Redesigning a minibinder against a nuclear transport factor 2 family protein

The target was a nuclear transport factor 2 family protein from Pseudoalteromonas.

Target sequence: MTRLLFIFISSILTFTTFTTSAKEFNTPQEAVGTYITGVTLGIGKNIEMAFQKTATIQYFDERGQYQIFGRDQFMQRIDTGNKWAAKVEITNLLITENVANATVEFTWGKEKQHGYVDYINLIFDGEQWQITSKVAQYISRQPNQ

Starting binder: DEDEDELAEAITEILEDNGLIVVPIYLRDQDGDTYYQFFIYRDDDDDDEYTIYYFAYLKKAKR

Structure prediction before any mutation:
Amino acid sequence: MTRLLFIFISSILTFTTFTTSAKEFNTPQEAVGTYITGVTLGIGKNIEMAFQKTATIQYFDERGQYQIFGRDQFMQRIDTGNKWAAKVEITNLLITENVANATVEFTWGKEKQHGYVDYINLIFDGEQWQITSKVAQYISRQPNQ
Amino acid sequence: DEDEDELAEAITEILEDNGLIVVPIYLRDQDGDTYYQFFIYRDDDDDDEYTIYYFAYLKKAKR
């Protein structure tokens, strides 16, 4: 099934695909994406995998309130199974050898009026990439802005 | 970009039709290259345990 799709599409665009087991993160985007899928599917285990035990999560929420969590508190908060219908993009990814920074943008709501912007720091510790810190800001998006 | 979005949607649909949970994430890297990263989970309905998941990438090959 998958091989037929690759063959037919190569005549218009040349695509390279590969798969890997999610045991250890070999790239910072694997860790960031695991975080993203954790929050959008309500999977707390994804937070445990993507964040260092010592990582911090800080943000200003929808009410303008400052929030701070350690990894394990954030994991418990996320572990609900509730799906979040947000559009999510990694809009920038900077990698310098063993350190990285990512910008993640979330957009949701019937009028796409709600957003979060995340700034995420990551490090490769010799075995895998993990998030060391996330800072984020809720933003209002205006439809006609 | 539209061609990439259509391909990512087709891949997601095929995988979901085969019982997998798929989250495609669009990414722009520091070189300005764009690609889709797929997070693929299997729903284990036997014991309410979590899925085993895989990473896959769809990146436009450079000429």

Every structure and every effect on binding here was a computer model's judgment of the interface, not a measurement.

Round 1. The first swaps were Y26K and Y53H. Binder Tyr26 lay against target Glu89 and paired backbones with Ile90, while binder Tyr53 rested on target Ala22 and Met49. The pair was predicted to be harmless but no help, so the starting binder remained the working design. Lys26 kept the old contacts and His53 only grazed the target; the binder shifted, and its Gln30 lost hold of target Leu93 through Ile95.

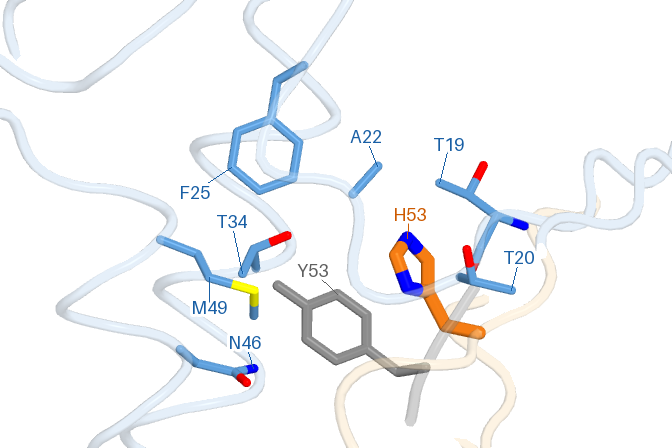
Y53H, with the old side chain gray, the new one orange and target residues, including Thr19, Thr20, Ala22 and Met49, blue. Each close-up shows one of several predicted models, with close polar atoms joined by dashes; only those that persist from model to model count as bonds in the text.

Round 2. I25F changed an isoleucine in the binder's first strand that sat against target Gly33, Ile36 and Ile90. The variant was predicted to bind worse and was dropped. It could not be placed reliably, which suggested that this hydrophobic patch suited isoleucine's particular shape.

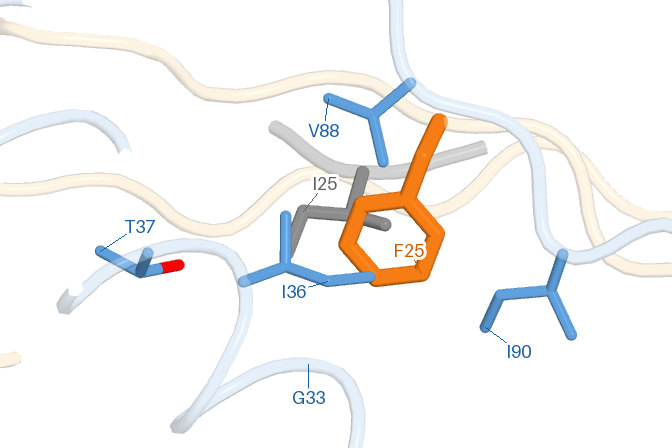
I25F beside target Gly33, Ile36 and Ile90.

Round 3. Next came I52F and A61P. Binder Ile52, in the third strand, had no lasting contact, and Ala61, in a loop, brushed target Thr14. Together the swaps were predicted to be helpful, and both entered the working design. In a shifted pose, Phe52 reached target Ala22 and binder Tyr41 met target Leu41, though binder Phe39 left target Glu30. Pro61 found no steady partner, so the new ring was the likelier contributor, but neither swap was tested alone.

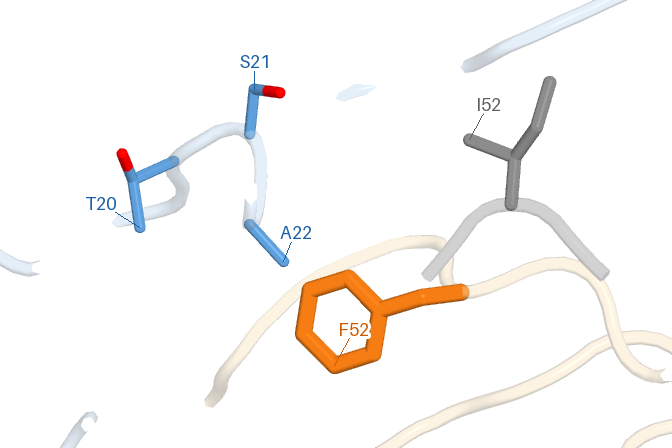
I52F near target Thr20, Ser21 and Ala22.

Round 4. L7F altered a binder helix residue with no regular contact, and R28Q a first-strand arginine whose backbone paired with target Ile90 and Leu93. Predicted binding was worse, and the swaps were discarded. No dependable pose emerged to show which was responsible.

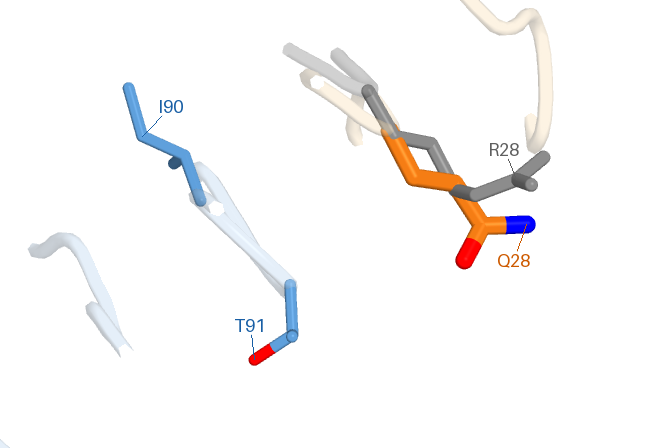
R28Q next to target Ile90 and Thr91.

Round 5. Y57E replaced a third-strand tyrosine that skimmed target Phe15, Thr16, Thr27, Gln29 and Glu30. The swap was predicted to be harmful and was set aside. Glu57 only grazed target Thr16, and the binder's Arg28, Gln37 and Phe55 lost contacts with target Leu93, Gln29 and Glu30, respectively. In this pose, a negative charge near target Glu30 may have been unwelcome.

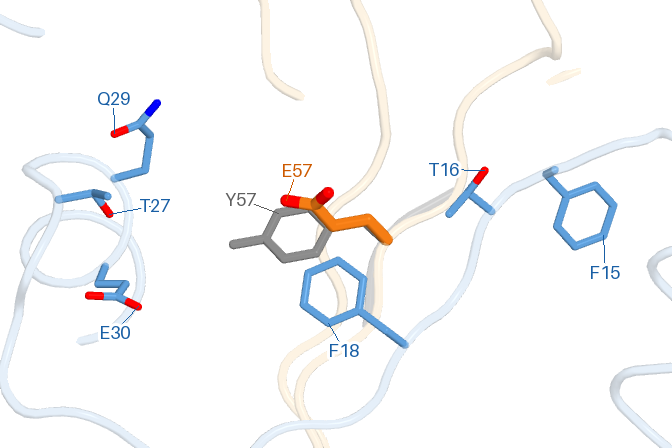
Y57E among target Phe15, Thr16, Gln29 and Glu30.

Round 6. Y54F and F55I changed neighbors in the third strand, where binder Tyr54 lightly touched target Thr19 and Thr20 and binder Phe55 leaned on target Glu30. This version was predicted to bind better and became the working design. Phe54 settled on target Thr17, and Ile55 formed a backbone hydrogen bond with target Phe18. Other contacts appeared at target Gln29, Glu30 and Leu93. Isoleucine favors an extended backbone and may have encouraged strand pairing, although the credit belonged to the pair.

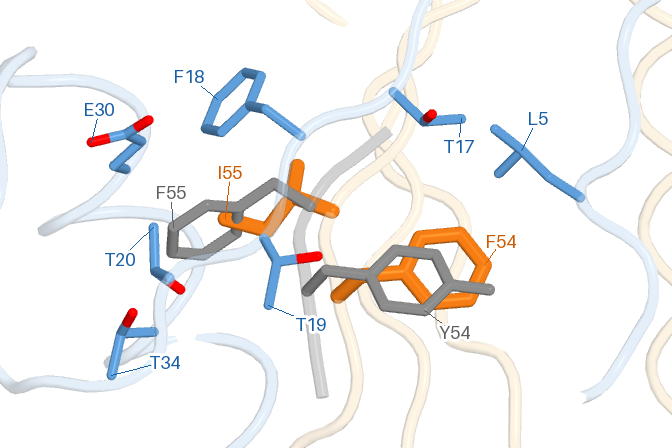
Y54F and F55I with target Thr17 through Thr20 and Glu30.

Round 7. I21L and R28I both fell in the first strand. Binder Ile21 touched target Leu41, and binder Arg28 paired backbones with target Ile90 and Leu93. The combination was predicted to be very harmful and was rejected. With no trustworthy pose the cause stayed open, though both rounds that had removed Arg28 had fared poorly.

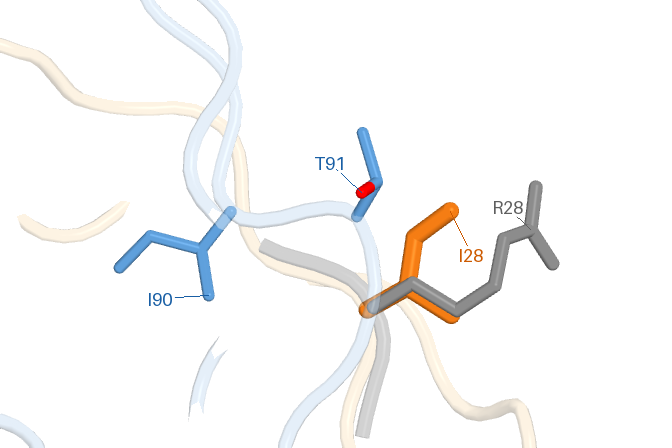
R28I beside target Ile90 and Thr91.

Round 8. F52S put serine in place of the binder ring that by then rested on target Thr20. The design was predicted to bind far worse, so Phe52 stayed. Ser52 held no steady contact, binder Phe39 and Tyr41 lost interactions with target Thr37, and binder Leu27 left target Leu93. A large hydrophobic side chain here probably braced the surrounding interface.

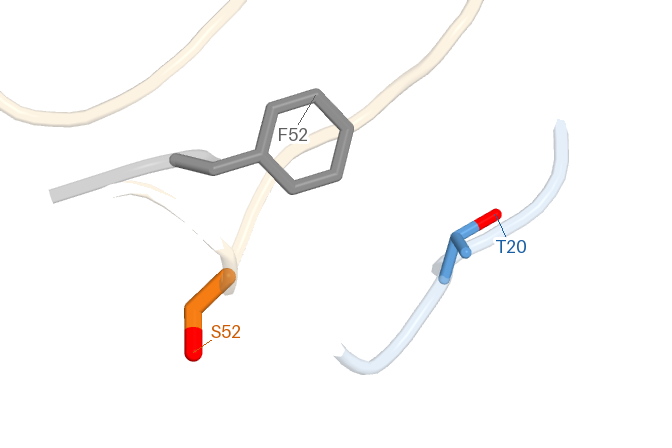
F52S next to target Thr20.

Round 9. Q30W came with F52N. Binder Gln30, in a loop, hydrogen-bonded to the backbone of target Leu93 and Ile95 and touched Leu94, while binder Phe52 lay on target Thr20. Predicted binding fell sharply, and neither swap was kept. The binder could not be positioned with confidence. A second small polar residue at 52 echoed the previous round, but the tryptophan may also have hurt.

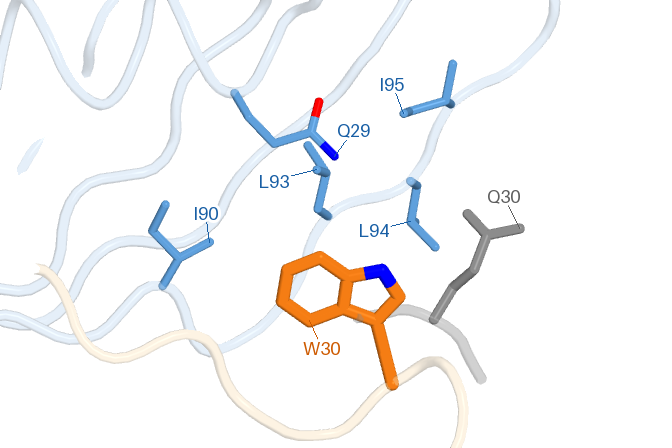
Q30W near target Leu93, Leu94 and Ile95.

Round 10. Y26K returned alone, at the binder tyrosine that lay against target Glu89 and paired with Ile90. It was predicted to be helpful and joined the working design. Lys26 kept those contacts and added a backbone bond to target Val88, and binder Glu9 gained a salt bridge with target Lys87. Binder Leu27 and Gln30 lost contacts with target Leu93, and binder Arg28 its bond to target Ile90. Lysine plausibly suited the acidic Glu89; in round 1, Y53H or the earlier background may have hidden that benefit.

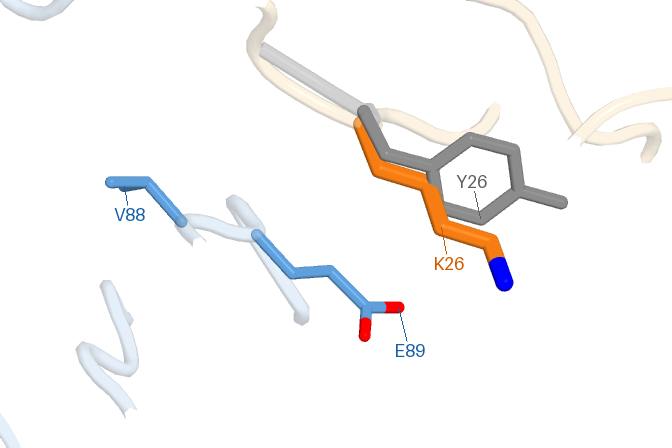
Y26K alongside target Val88 and Glu89.

Round 11. Q37H changed a second-strand glutamine that grazed target Gln29, Glu30 and Gly33, and K59Q a third-strand lysine without a steady partner. The prediction hardly moved, and the working design stood. His37 lay against target Gln29 and Gln59 paired backbones with target Ile12, but binder Leu27 lost Gln29, so gains and losses may have canceled.

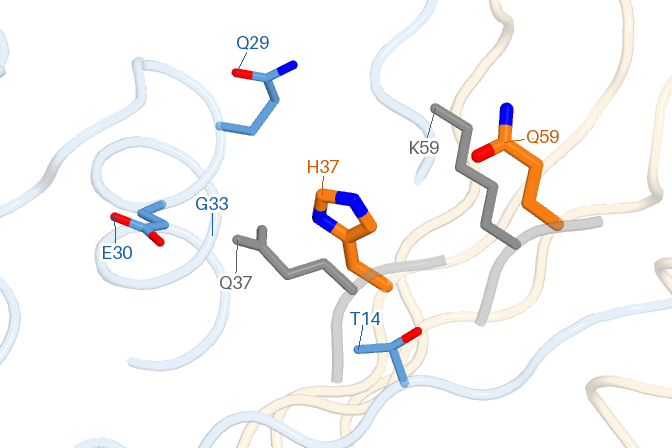
Q37H and K59Q with target Thr14, Gln29, Glu30 and Gly33.

Round 12. Y35R and Y53L removed binder tyrosines in the second and third strands that just reached target Gln29 and Met1, respectively. The result was predicted to bind worse and was not retained. Neither new side chain held a contact; binder Leu27 left target Gln29, while binder Arg28 regained its bond to target Ile90. These small changes did not readily explain the decline.

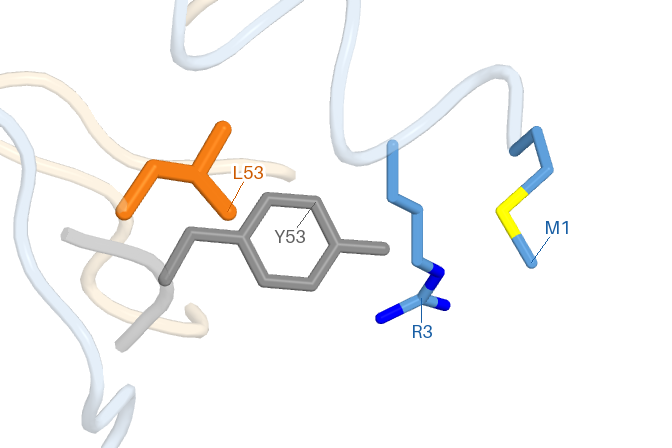
Y53L near target Met1 and Arg3.

Round 13. L7I changed the helix leucine that brushed target Ile9, and F38L a second-strand residue with no stable target contact. The swaps were predicted to be harmless, though with no gain they were not adopted. Ile7 grazed target Ile12 and Leu38 found no partner, consistent with conservative changes outside the main interface.

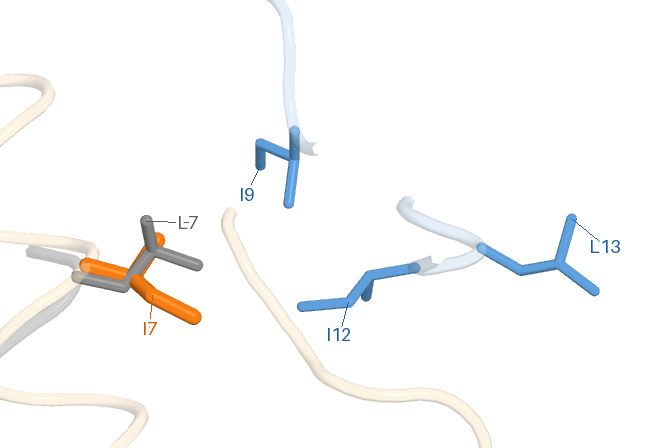
L7I beside target Ile9, Ile12 and Leu13.

Round 14. I25L and K26N came together in the first strand. Binder Ile25 sat against target Gly33, Ile36 and Ile90, while binder Lys26 paired with target Val88 and Ile90 and touched Glu89. The variant was predicted to bind far worse and was abandoned. It gave no reliable pose. Leucine lacks isoleucine's strand-favoring branch near the backbone, and asparagine is uncharged and a poor strand former, so either could have undermined the pairing.

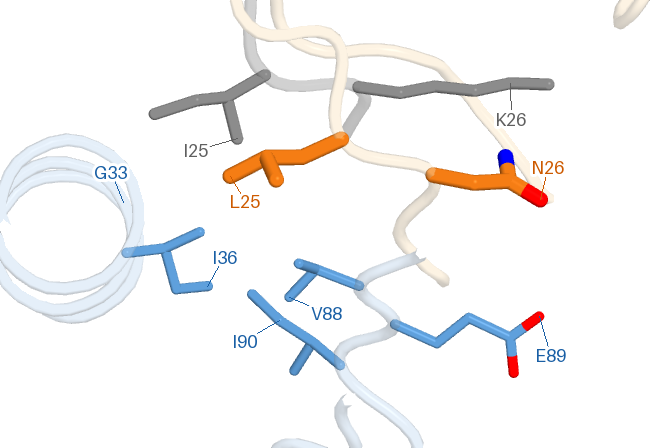
I25L and K26N facing target Gly33, Ile36 and Val88 through Ile90.

Round 15. Y50K replaced a binder loop tyrosine lying on target Leu41, Ile43 and Lys83. Predicted binding was about the same, and Tyr50 stayed. Lys50 still touched Leu41 and Ile43 and hydrogen-bonded to the backbone of target Gly81. The pose shifted, adding a salt bridge from binder Glu16 to target Lys83 and a backbone bond from binder Ile55 to target Thr16. Lysine's long hydrocarbon stem apparently stood in for the ring.

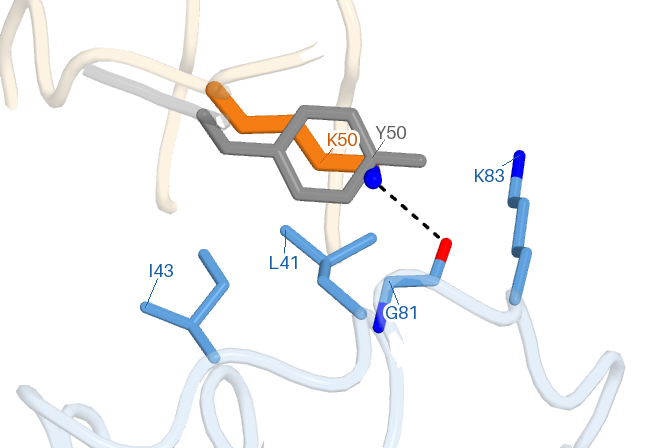
Y50K among target Leu41, Ile43, Gly81 and Lys83.

Round 16. F39W was combined with Y57E. Binder Phe39, in the second strand, covered target Gly33 and Thr37, and binder Tyr57 now only skimmed target Thr14. The pair was predicted to be helpful and was carried forward. Trp39 kept the old contacts and spread onto target Thr20, Glu30 and Thr34. Glu57 paired backbones with target Thr16 and lay on Phe18, and binder Lys59 bonded to target Thr14, though binder Ile25 and Leu27 lost target Gly33 and Gln29, respectively. The larger ring probably made use of the room above the glycine. Y57E had been unfavorable alone in an earlier design, so either its surroundings had changed enough or tryptophan outweighed its cost.

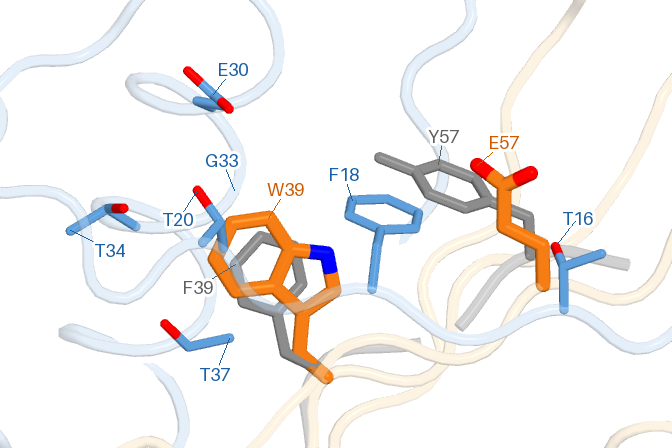
F39W and Y57E with target Thr16, Phe18, Thr20, Glu30, Gly33, Thr34 and Thr37.

Round 17. I11V shortened a binder helix residue that had no consistent target contact. It was predicted to be neutral and was left out. Val11 just reached target Ile9, and binder Lys59 lost its bond to target Thr14, seemingly at little cost.

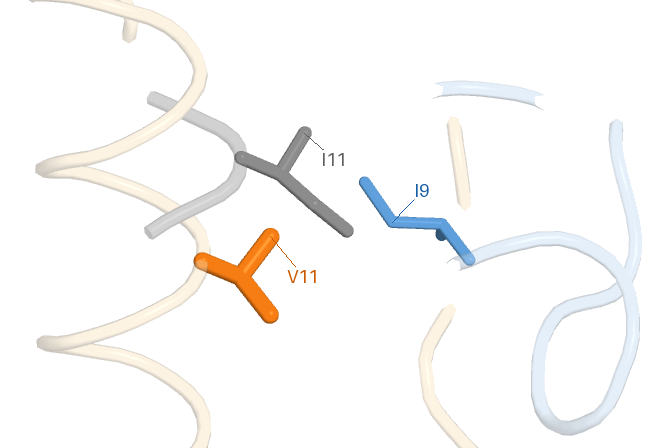
I11V near target Ile9.

Round 18. Y53L was tried alone, at a third-strand tyrosine that now brushed target Thr19. The swap was predicted to be harmless, and the working design went unchanged. Leu53 only grazed target Phe18. This tolerance pointed toward Y35R as the trouble in round 12, although the background had changed since.

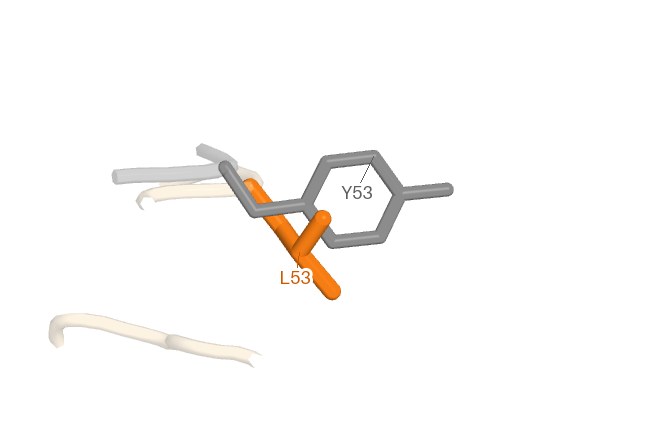
Y53L, with no target residue close enough to be drawn.

The best design was the one from round 16, which carried Y26K, F39W, I52F, Y54F, F55I, Y57E and A61P. It was predicted to bind far better than the start, with a confidently modelled interface.

Final binder: DEDEDELAEAITEILEDNGLIVVPIKLRDQDGDTYYQFWIYRDDDDDDEYTFYFIAELKKPKR

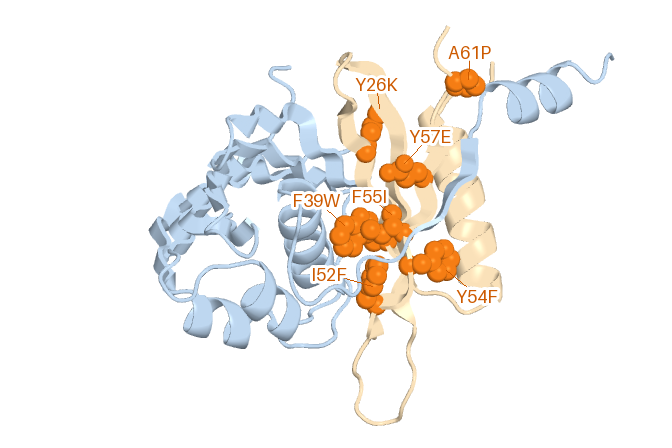
The final complex, with the target pale blue, the binder pale orange and side chains that differ from the start as orange spheres.

The predictions favored a binder that paired backbones with the target along both its first and third strands. In the first, they favored isoleucine at 25 against target Ile36 and Ile90, and positively charged Lys26 and Arg28 beside target Glu89, with which Arg28 formed a salt bridge. In the third, binder Ile55, Glu57 and Lys59 paired with target Phe18, Thr16 and Thr14, suggesting that strand geometry mattered there.

Aromatic side chains carried much of the rest of the modelled interface: binder Trp39 over target Gly33 and Thr37, binder Phe52 on target Thr19 and Thr20, and binder Phe54 on target Thr17. Binder Tyr41, never varied, hydrogen-bonded to target Thr37 and Asn46, while the binder's hydrophobic Ile21 and Val23 covered target Leu41. Binder positions 11, 50 and 53 each tolerated a single swap.

The predictions argued against a small polar residue at binder position 52 and against reshaping Ile25. Less certainly, because these swaps came only in pairs, they also disfavored asparagine at 26 and replacing the binder's Arg28 or Tyr35.